The target was the MD-2-related lipid-recognition protein-like protein from Calanoida.

Target sequence: MKLQLSVLFSLLGLLGCMEAKLCFEECSDVGALQNVEIHGCYRRSTYPHKQNFRCRGRVGPPCTVVRGQTVYLDLKWTAGGFTNITQDVVWQSGFLDLPWAGMETDICKYTNNGSACSQPGIQGETNHLMFPIYISEYYPAGKYNLKWKIMEHPSLAELTCFLFTIKIV

Starting binder sequence: MRSATERIRDFSRENAPLFSSPDEFYGFEAKVAKEVFKNSSSVRTEEEMEELYKRTFRRLYREKRRAQ

A model of the two together, with the target as the first chain:
Amino acid sequence: MKLQLSVLFSLLGLLGCMEAKLCFEECSDVGALQNVEIHGCYRRSTYPHKQNFRCRGRVGPPCTVVRGQTVYLDLKWTAGGFTNITQDVVWQSGFLDLPWAGMETDICKYTNNGSACSQPGIQGETNHLMFPIYISEYYPAGKYNLKWKIMEHPSLAELTCFLFTIKIV
Amino acid sequence: MRSATERIRDFSRENAPLFSSPDEFYGFEAKVAKEVFKNSSSVRTEEEMEELYKRTFRRLYREKRRAQ
């Protein structure tokens, strides 16, 4: 029993070590975004905590995700108010935005533990998105620049917009 | 009034049945996107980007079929 529990703690510890602080840049002026993390990605750490890199916007080592795995975007923001909630996710390069067409757009079942499908988002309250991202084994390896937007309806307010980079291996 | 991004999503959705699985399709789309970005230096408008995307999609799909 202790060996089984030790293995579980080791796996949970590994998952905790795979939680990486995301270097991101906001593309909205209102500052509604409170927190952004991706669970299940990692960064190479060759130095102790006192030499941990610091993000300057999205500048910093990218969060590495492994093909065939599911990672989770963990996002908190201050709501502007909504009866429905969607997201718009694009791959970005300079001027060009191309949709991540496989990305689910209706996110109510991932917002506030699914209560956003039946309850409105109240202005000023914290909302929490926990969104699963499956990383296909067919994706080419490399760096991907992403722009992630939360769309609050009916206002269509884009209060939450952020840019970040992931590395798919 | 639909954006180029929305029209590209519609194009992708219409072509998803060409693939044996959603996973294979999404990986193919990632390949198309990277190829578009690589060949995009002269693109100045969303309409030009949309057309480049569709041309690239069709070209890579034809190449995929020939390599079977």

All structures and effects on binding described here were predicted computationally, not measured in a laboratory.

## Trial 1: Y26Q

Y26Q replaced a tyrosine in binder helix 2 that lay against target G102 and Y139. The variant ranked higher than the starting design and became the parent. Q26 kept only the Y139 contact, while binder K31 reached target P140. A slimmer, neutral side chain may have let the helix settle better against this loop.

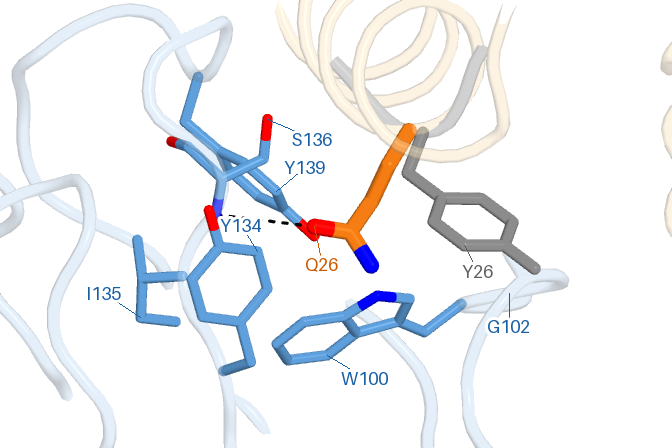
Y26Q, with the old side chain in gray, the new one in orange and target residues, including G102 and Y139, in blue. These views use one predicted model apiece and draw its polar contacts as dashes; the text counts only contacts that most of the models share.

## Trial 2: A33M

A33M lengthened a helix 2 alanine that rested on target W91. The design ranked far lower and was discarded. Methionine touched target W91 and L98, but binder V36 lost L98, and binder F37 lost target Q92 and L96. The added bulk probably displaced its neighbors from the target's strands.

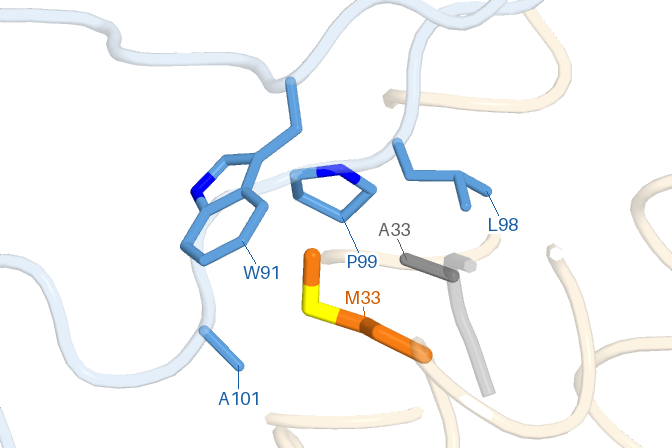
A33M beside target W91 and L98.

## Trial 3: R13A+K34E+Y53F

In the parent, R13 grazed target T105, K34 touched target Y144 and hydrogen-bonded to the K143 backbone, and Y53 met target L98. R13A+K34E+Y53F ranked far lower and was dropped. No reliable binding pose emerged, so the charge reversal at position 34 was only one possible cause.

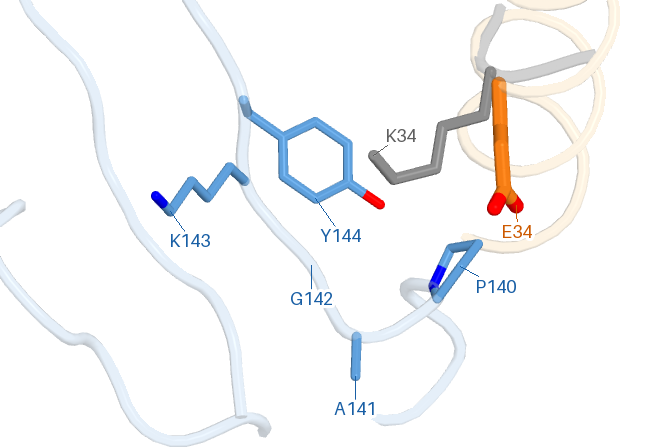
K34E overlaid on the parent's pose, near target K143 and Y144.

## Trial 4: T5V+F28V+K31S

T5V+F28V+K31S altered a helix 1 threonine on target P99 and, in helix 2, a phenylalanine without a lasting target contact and a lysine on target P140. Ranking far higher, this design became the parent.

V5 lay against target D97 and P99, V28 stayed clear, and S31 only brushed P140. Binder R13 now touched target A101 and hydrogen-bonded to T105 and the M103 backbone. Valine may have suited the nonpolar proline ring better than threonine, but no mutation was tested alone.

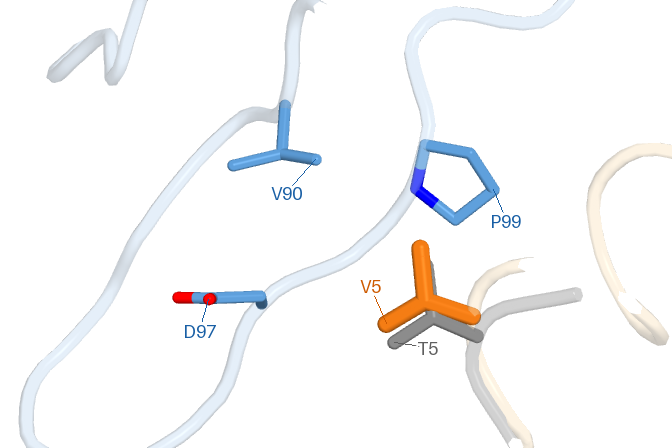
T5V beside target V90, D97 and P99.

## Trial 5: F25L

F25L removed a helix 2 aromatic ring that leaned on target A101. The variant ranked lower, so phenylalanine stayed. Leucine made no persistent target contact, and binder R9 and R13 also lost A101, suggesting that the ring helped seat this loop against the binder.

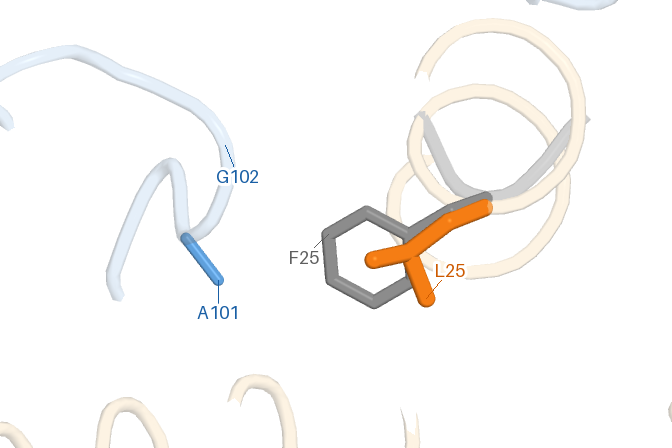
F25L near target A101 and G102.

## Trial 6: Q26K

Q26K put a positive charge where the binder's glutamine met target Y139. It ranked far lower and was not kept. Lysine still touched Y139, but binder R9 and R13 lost their contacts with target A101. Since glutamine had also outranked tyrosine, the site seemed to prefer a neutral polar group of modest size.

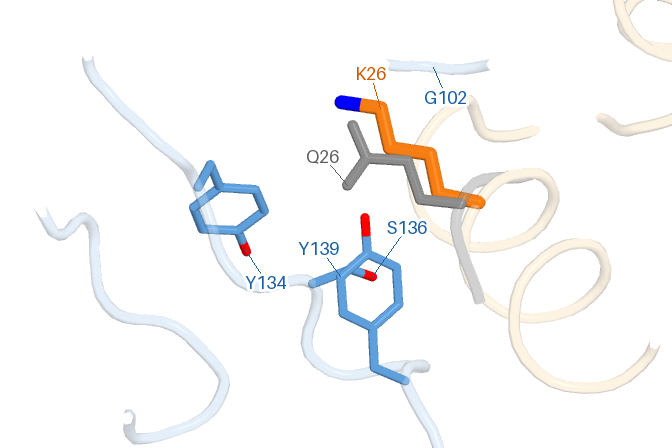
Q26K among target G102, Y134, S136 and Y139.

## Trial 7: V5I+R9P+D23N

Before V5I+R9P+D23N, binder V5 touched target D97 and P99, while R9 formed a salt bridge with target D88 and lay over P99 and A101. Binder D23 hydrogen-bonded to target Y134 and, through its backbone, S136. The combination ranked far lower, leaving the parent unchanged. It could not be placed on the target with confidence. Proline was a plausible cause, since it disrupts helices and cannot form a salt bridge, but its effect was not isolated.

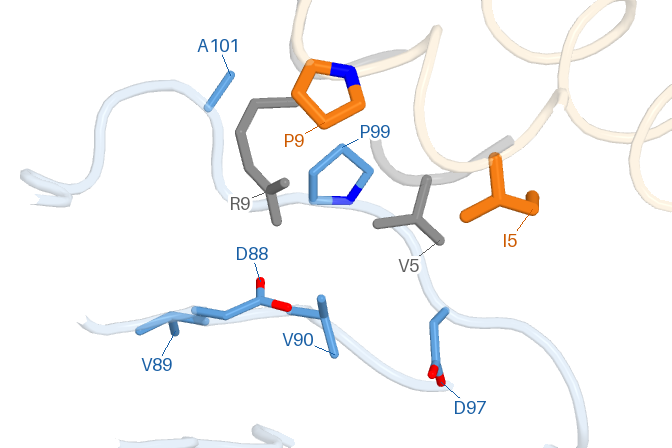
R9P and V5I overlaid on the parent's pose, near target D88, D97 and P99.

## Trial 8: I8L+R13L+Y53L

I8L+R13L+Y53L put leucines where binder I8 met target P99, R13 hydrogen-bonded to target A101, M103 and T105, and Y53 touched target L98. The result ranked far lower and was set aside. Its pose was too uncertain to interpret. Leucine cannot supply arginine's side-chain hydrogen bonds, although altered packing at the other positions could equally have mattered.

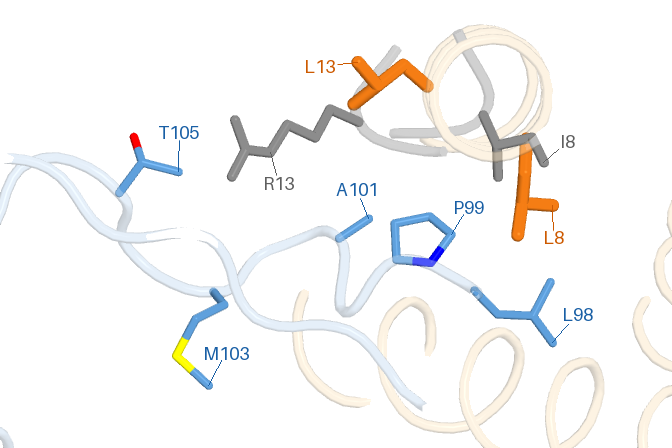
R13L and I8L near target P99, A101, M103 and T105.

## Trial 9: D23E

D23E extended a helix 2 aspartate that touched target Y138 and hydrogen-bonded to Y134 and S136. Despite the conserved charge, it ranked far lower and was rejected. E23 kept its backbone bond to S136 but lost the Y134 hydrogen bond and the Y138 contact, and binder R13 lost its bonds to target M103 and T105. The extra methylene probably carried the carboxylate out of position.

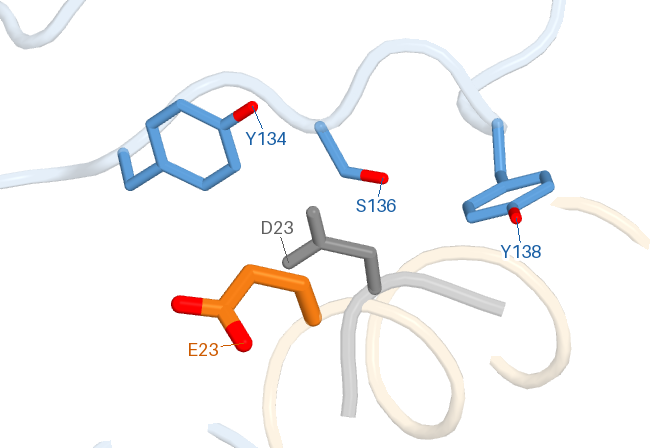
D23E beside target Y134, S136 and Y138.

## Trial 10: K64F

K64F replaced a helix 3 lysine that had no regular contact with the target. The design ranked higher and became the parent. Both F64 and binder E24 now lay against target Y138, and binder Q26 reached target W100, although some contacts elsewhere lapsed. Aromatic packing on the tyrosine likely extended the interface.

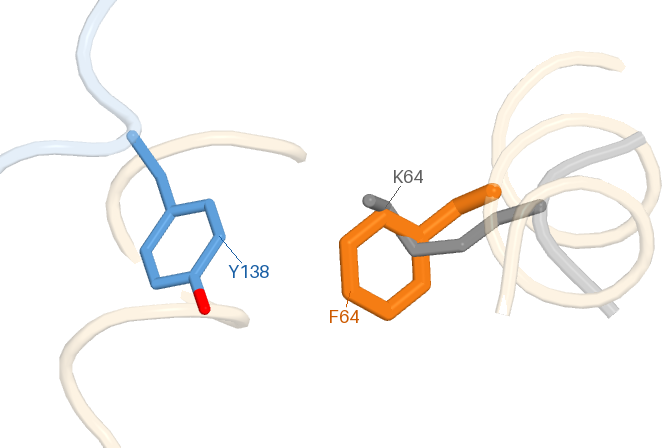
K64F beside target Y138.

## Trial 11: K34A

K34A truncated a helix 2 lysine that lay along target P140 and hydrogen-bonded to the A141 backbone. Alanine ranked far lower, and lysine was retained. A34 still touched P140, but the hydrogen bond disappeared and binder R9 lost target A101. The lysine's amine apparently anchored the helix to the target backbone, which glutamate in trial 3 could not have done in the same way.

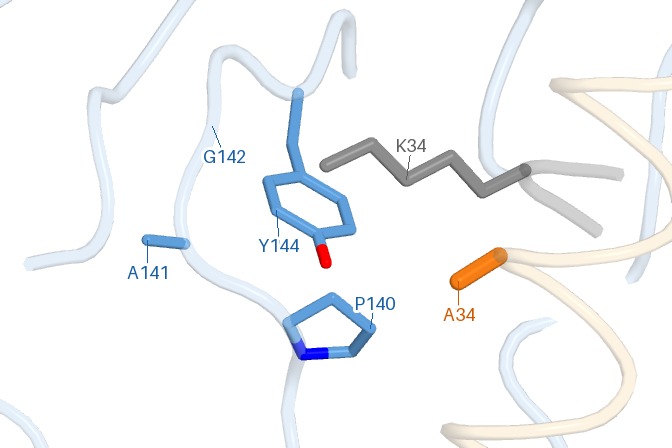
K34A near target P140, A141 and Y144.

## Trial 12: F37L

F37L exchanged the helix 2 phenylalanine covering target W91, S93 and L98 for a smaller aliphatic residue. The variant ranked far lower and went no further. Leucine kept S93 and L98 but lost W91, while binder R9 and R13 lost target A101. The broad ring seemed better able to span these strands.

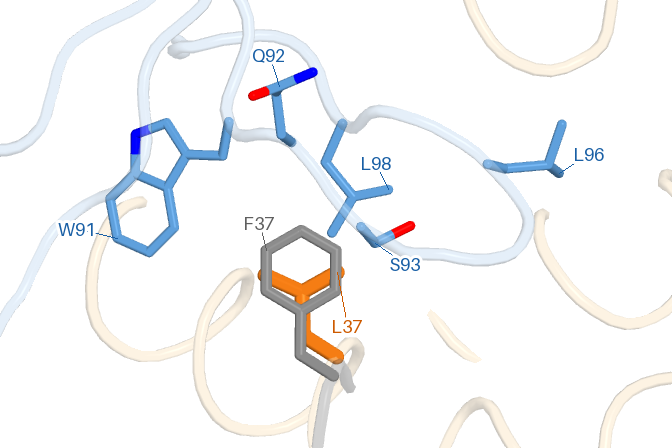
F37L against target W91, S93 and L98.

## Trial 13: A4L+S12Q+A30L

A4L+S12Q+A30L enlarged three binder residues: A4 and S12 only skimmed target L96 and A101, respectively, while A30 sat on target W91, Y139 and P140. This design ranked higher and was carried forward.

L4 remained marginal, but Q12 lay against target P99 and A101 and hydrogen-bonded to the P99 backbone. L30 kept alanine's contacts and added target W100 and Y144. Filling this aromatic hollow and adding the hydrogen bond could both have helped, but their effects were not separated.

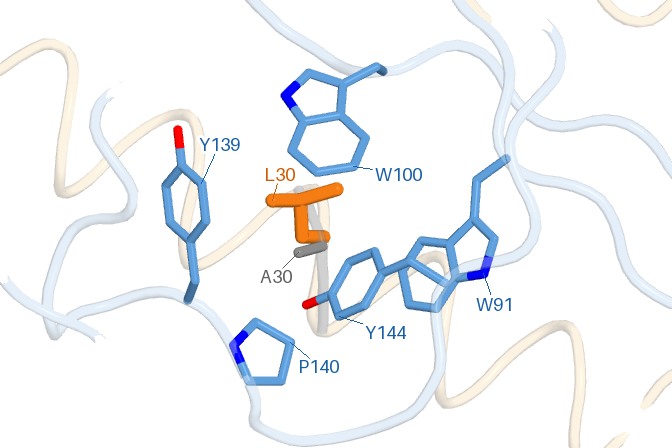
A30L among target W91, W100, Y139, P140 and Y144.

## Trial 14: F37L

F37L was repeated in the new parent, where F37 touched target W91, Q92, S93, L96 and L98. It ranked lower, a milder setback than before, and phenylalanine remained. Leucine lost Q92 but this time kept W91, which may explain the smaller penalty.

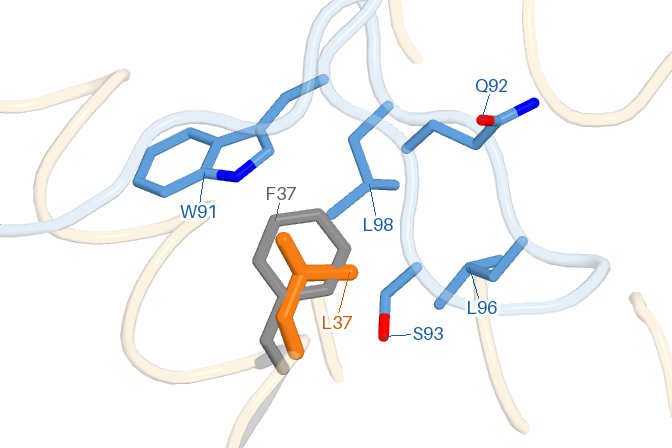
F37L against target W91, Q92, S93, L96 and L98.

## Trial 15: V5F

V5F introduced an aromatic ring where the binder's valine met target D97 and P99. The variant ranked about level with the parent, which was retained. F5 additionally reached target V90 and L98, while binder A33 lost L98. The position apparently had room for a larger residue, but the wider contact brought no clear benefit.

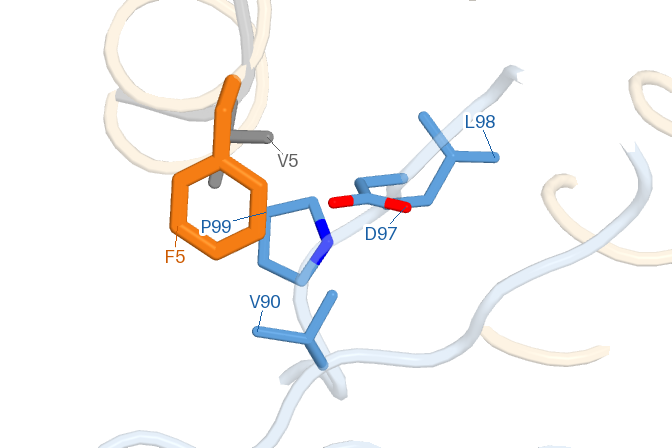
V5F beside target V90, D97, L98 and P99.

## Trial 16: A33L

A33L enlarged the binder alanine that now touched target W91 and L98. It ranked far lower and was discarded. Leucine kept both contacts, but binder F25 and Q26 lost target G102, and Q26 lost its hydrogen bond to target Y139. As with methionine, bulk here probably shifted helix 2 at the expense of other contacts.

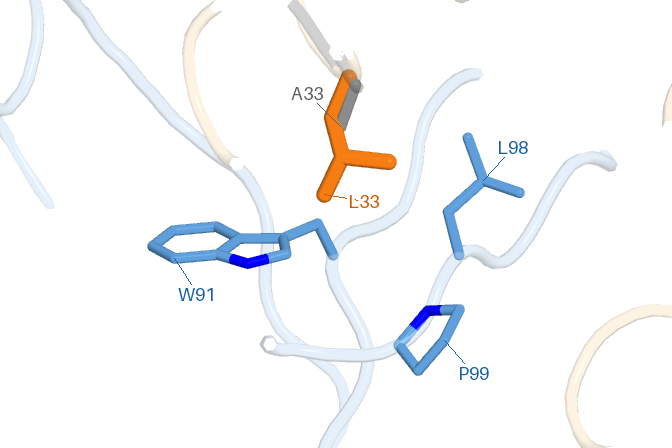
A33L beside target W91, L98 and P99.

## The final design and the target's preferences

The best design came from trial 13. It carried A4L+T5V+S12Q+Y26Q+F28V+A30L+K31S+K64F, ranked far higher than the start and had a confidently predicted interface.

Final binder sequence: MRSLVERIRDFQRENAPLFSSPDEFQGVELSVAKEVFKNSSSVRTEEEMEELYKRTFRRLYREFRRAQ

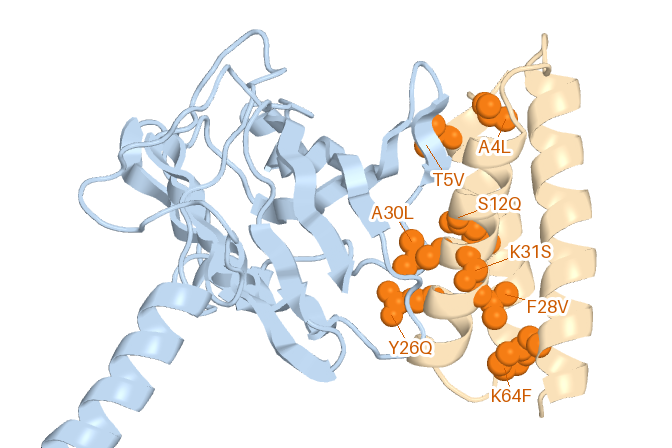
The final complex, with the target in pale blue, the binder in pale orange and the side chains changed from the start as orange spheres.

The predictions favored a closely fitted hydrophobic face on binder helix 2: alanine at 33 against target W91 and L98, phenylalanine at 37 across the strands, and phenylalanine at 25 on target A101. Around these, they preferred aspartate at 23 near target Y134, glutamine at 26 beside target Y139, and lysine at 34 reaching the target backbone. Leucine at 30, valine at 5 and glutamine at 12 were favored only within combinations. Phenylalanine at 64 helped when introduced, although its contact with target Y138 was not evident in the final interface.

Binder I8 on target P99, R9 paired with target D88, and Y53 on target L98 persisted but were never tested singly. The predictions disfavored bulk at 33, leucine at 25 or 37, lysine at 26, a longer acid at 23 and loss of the lysine at 34.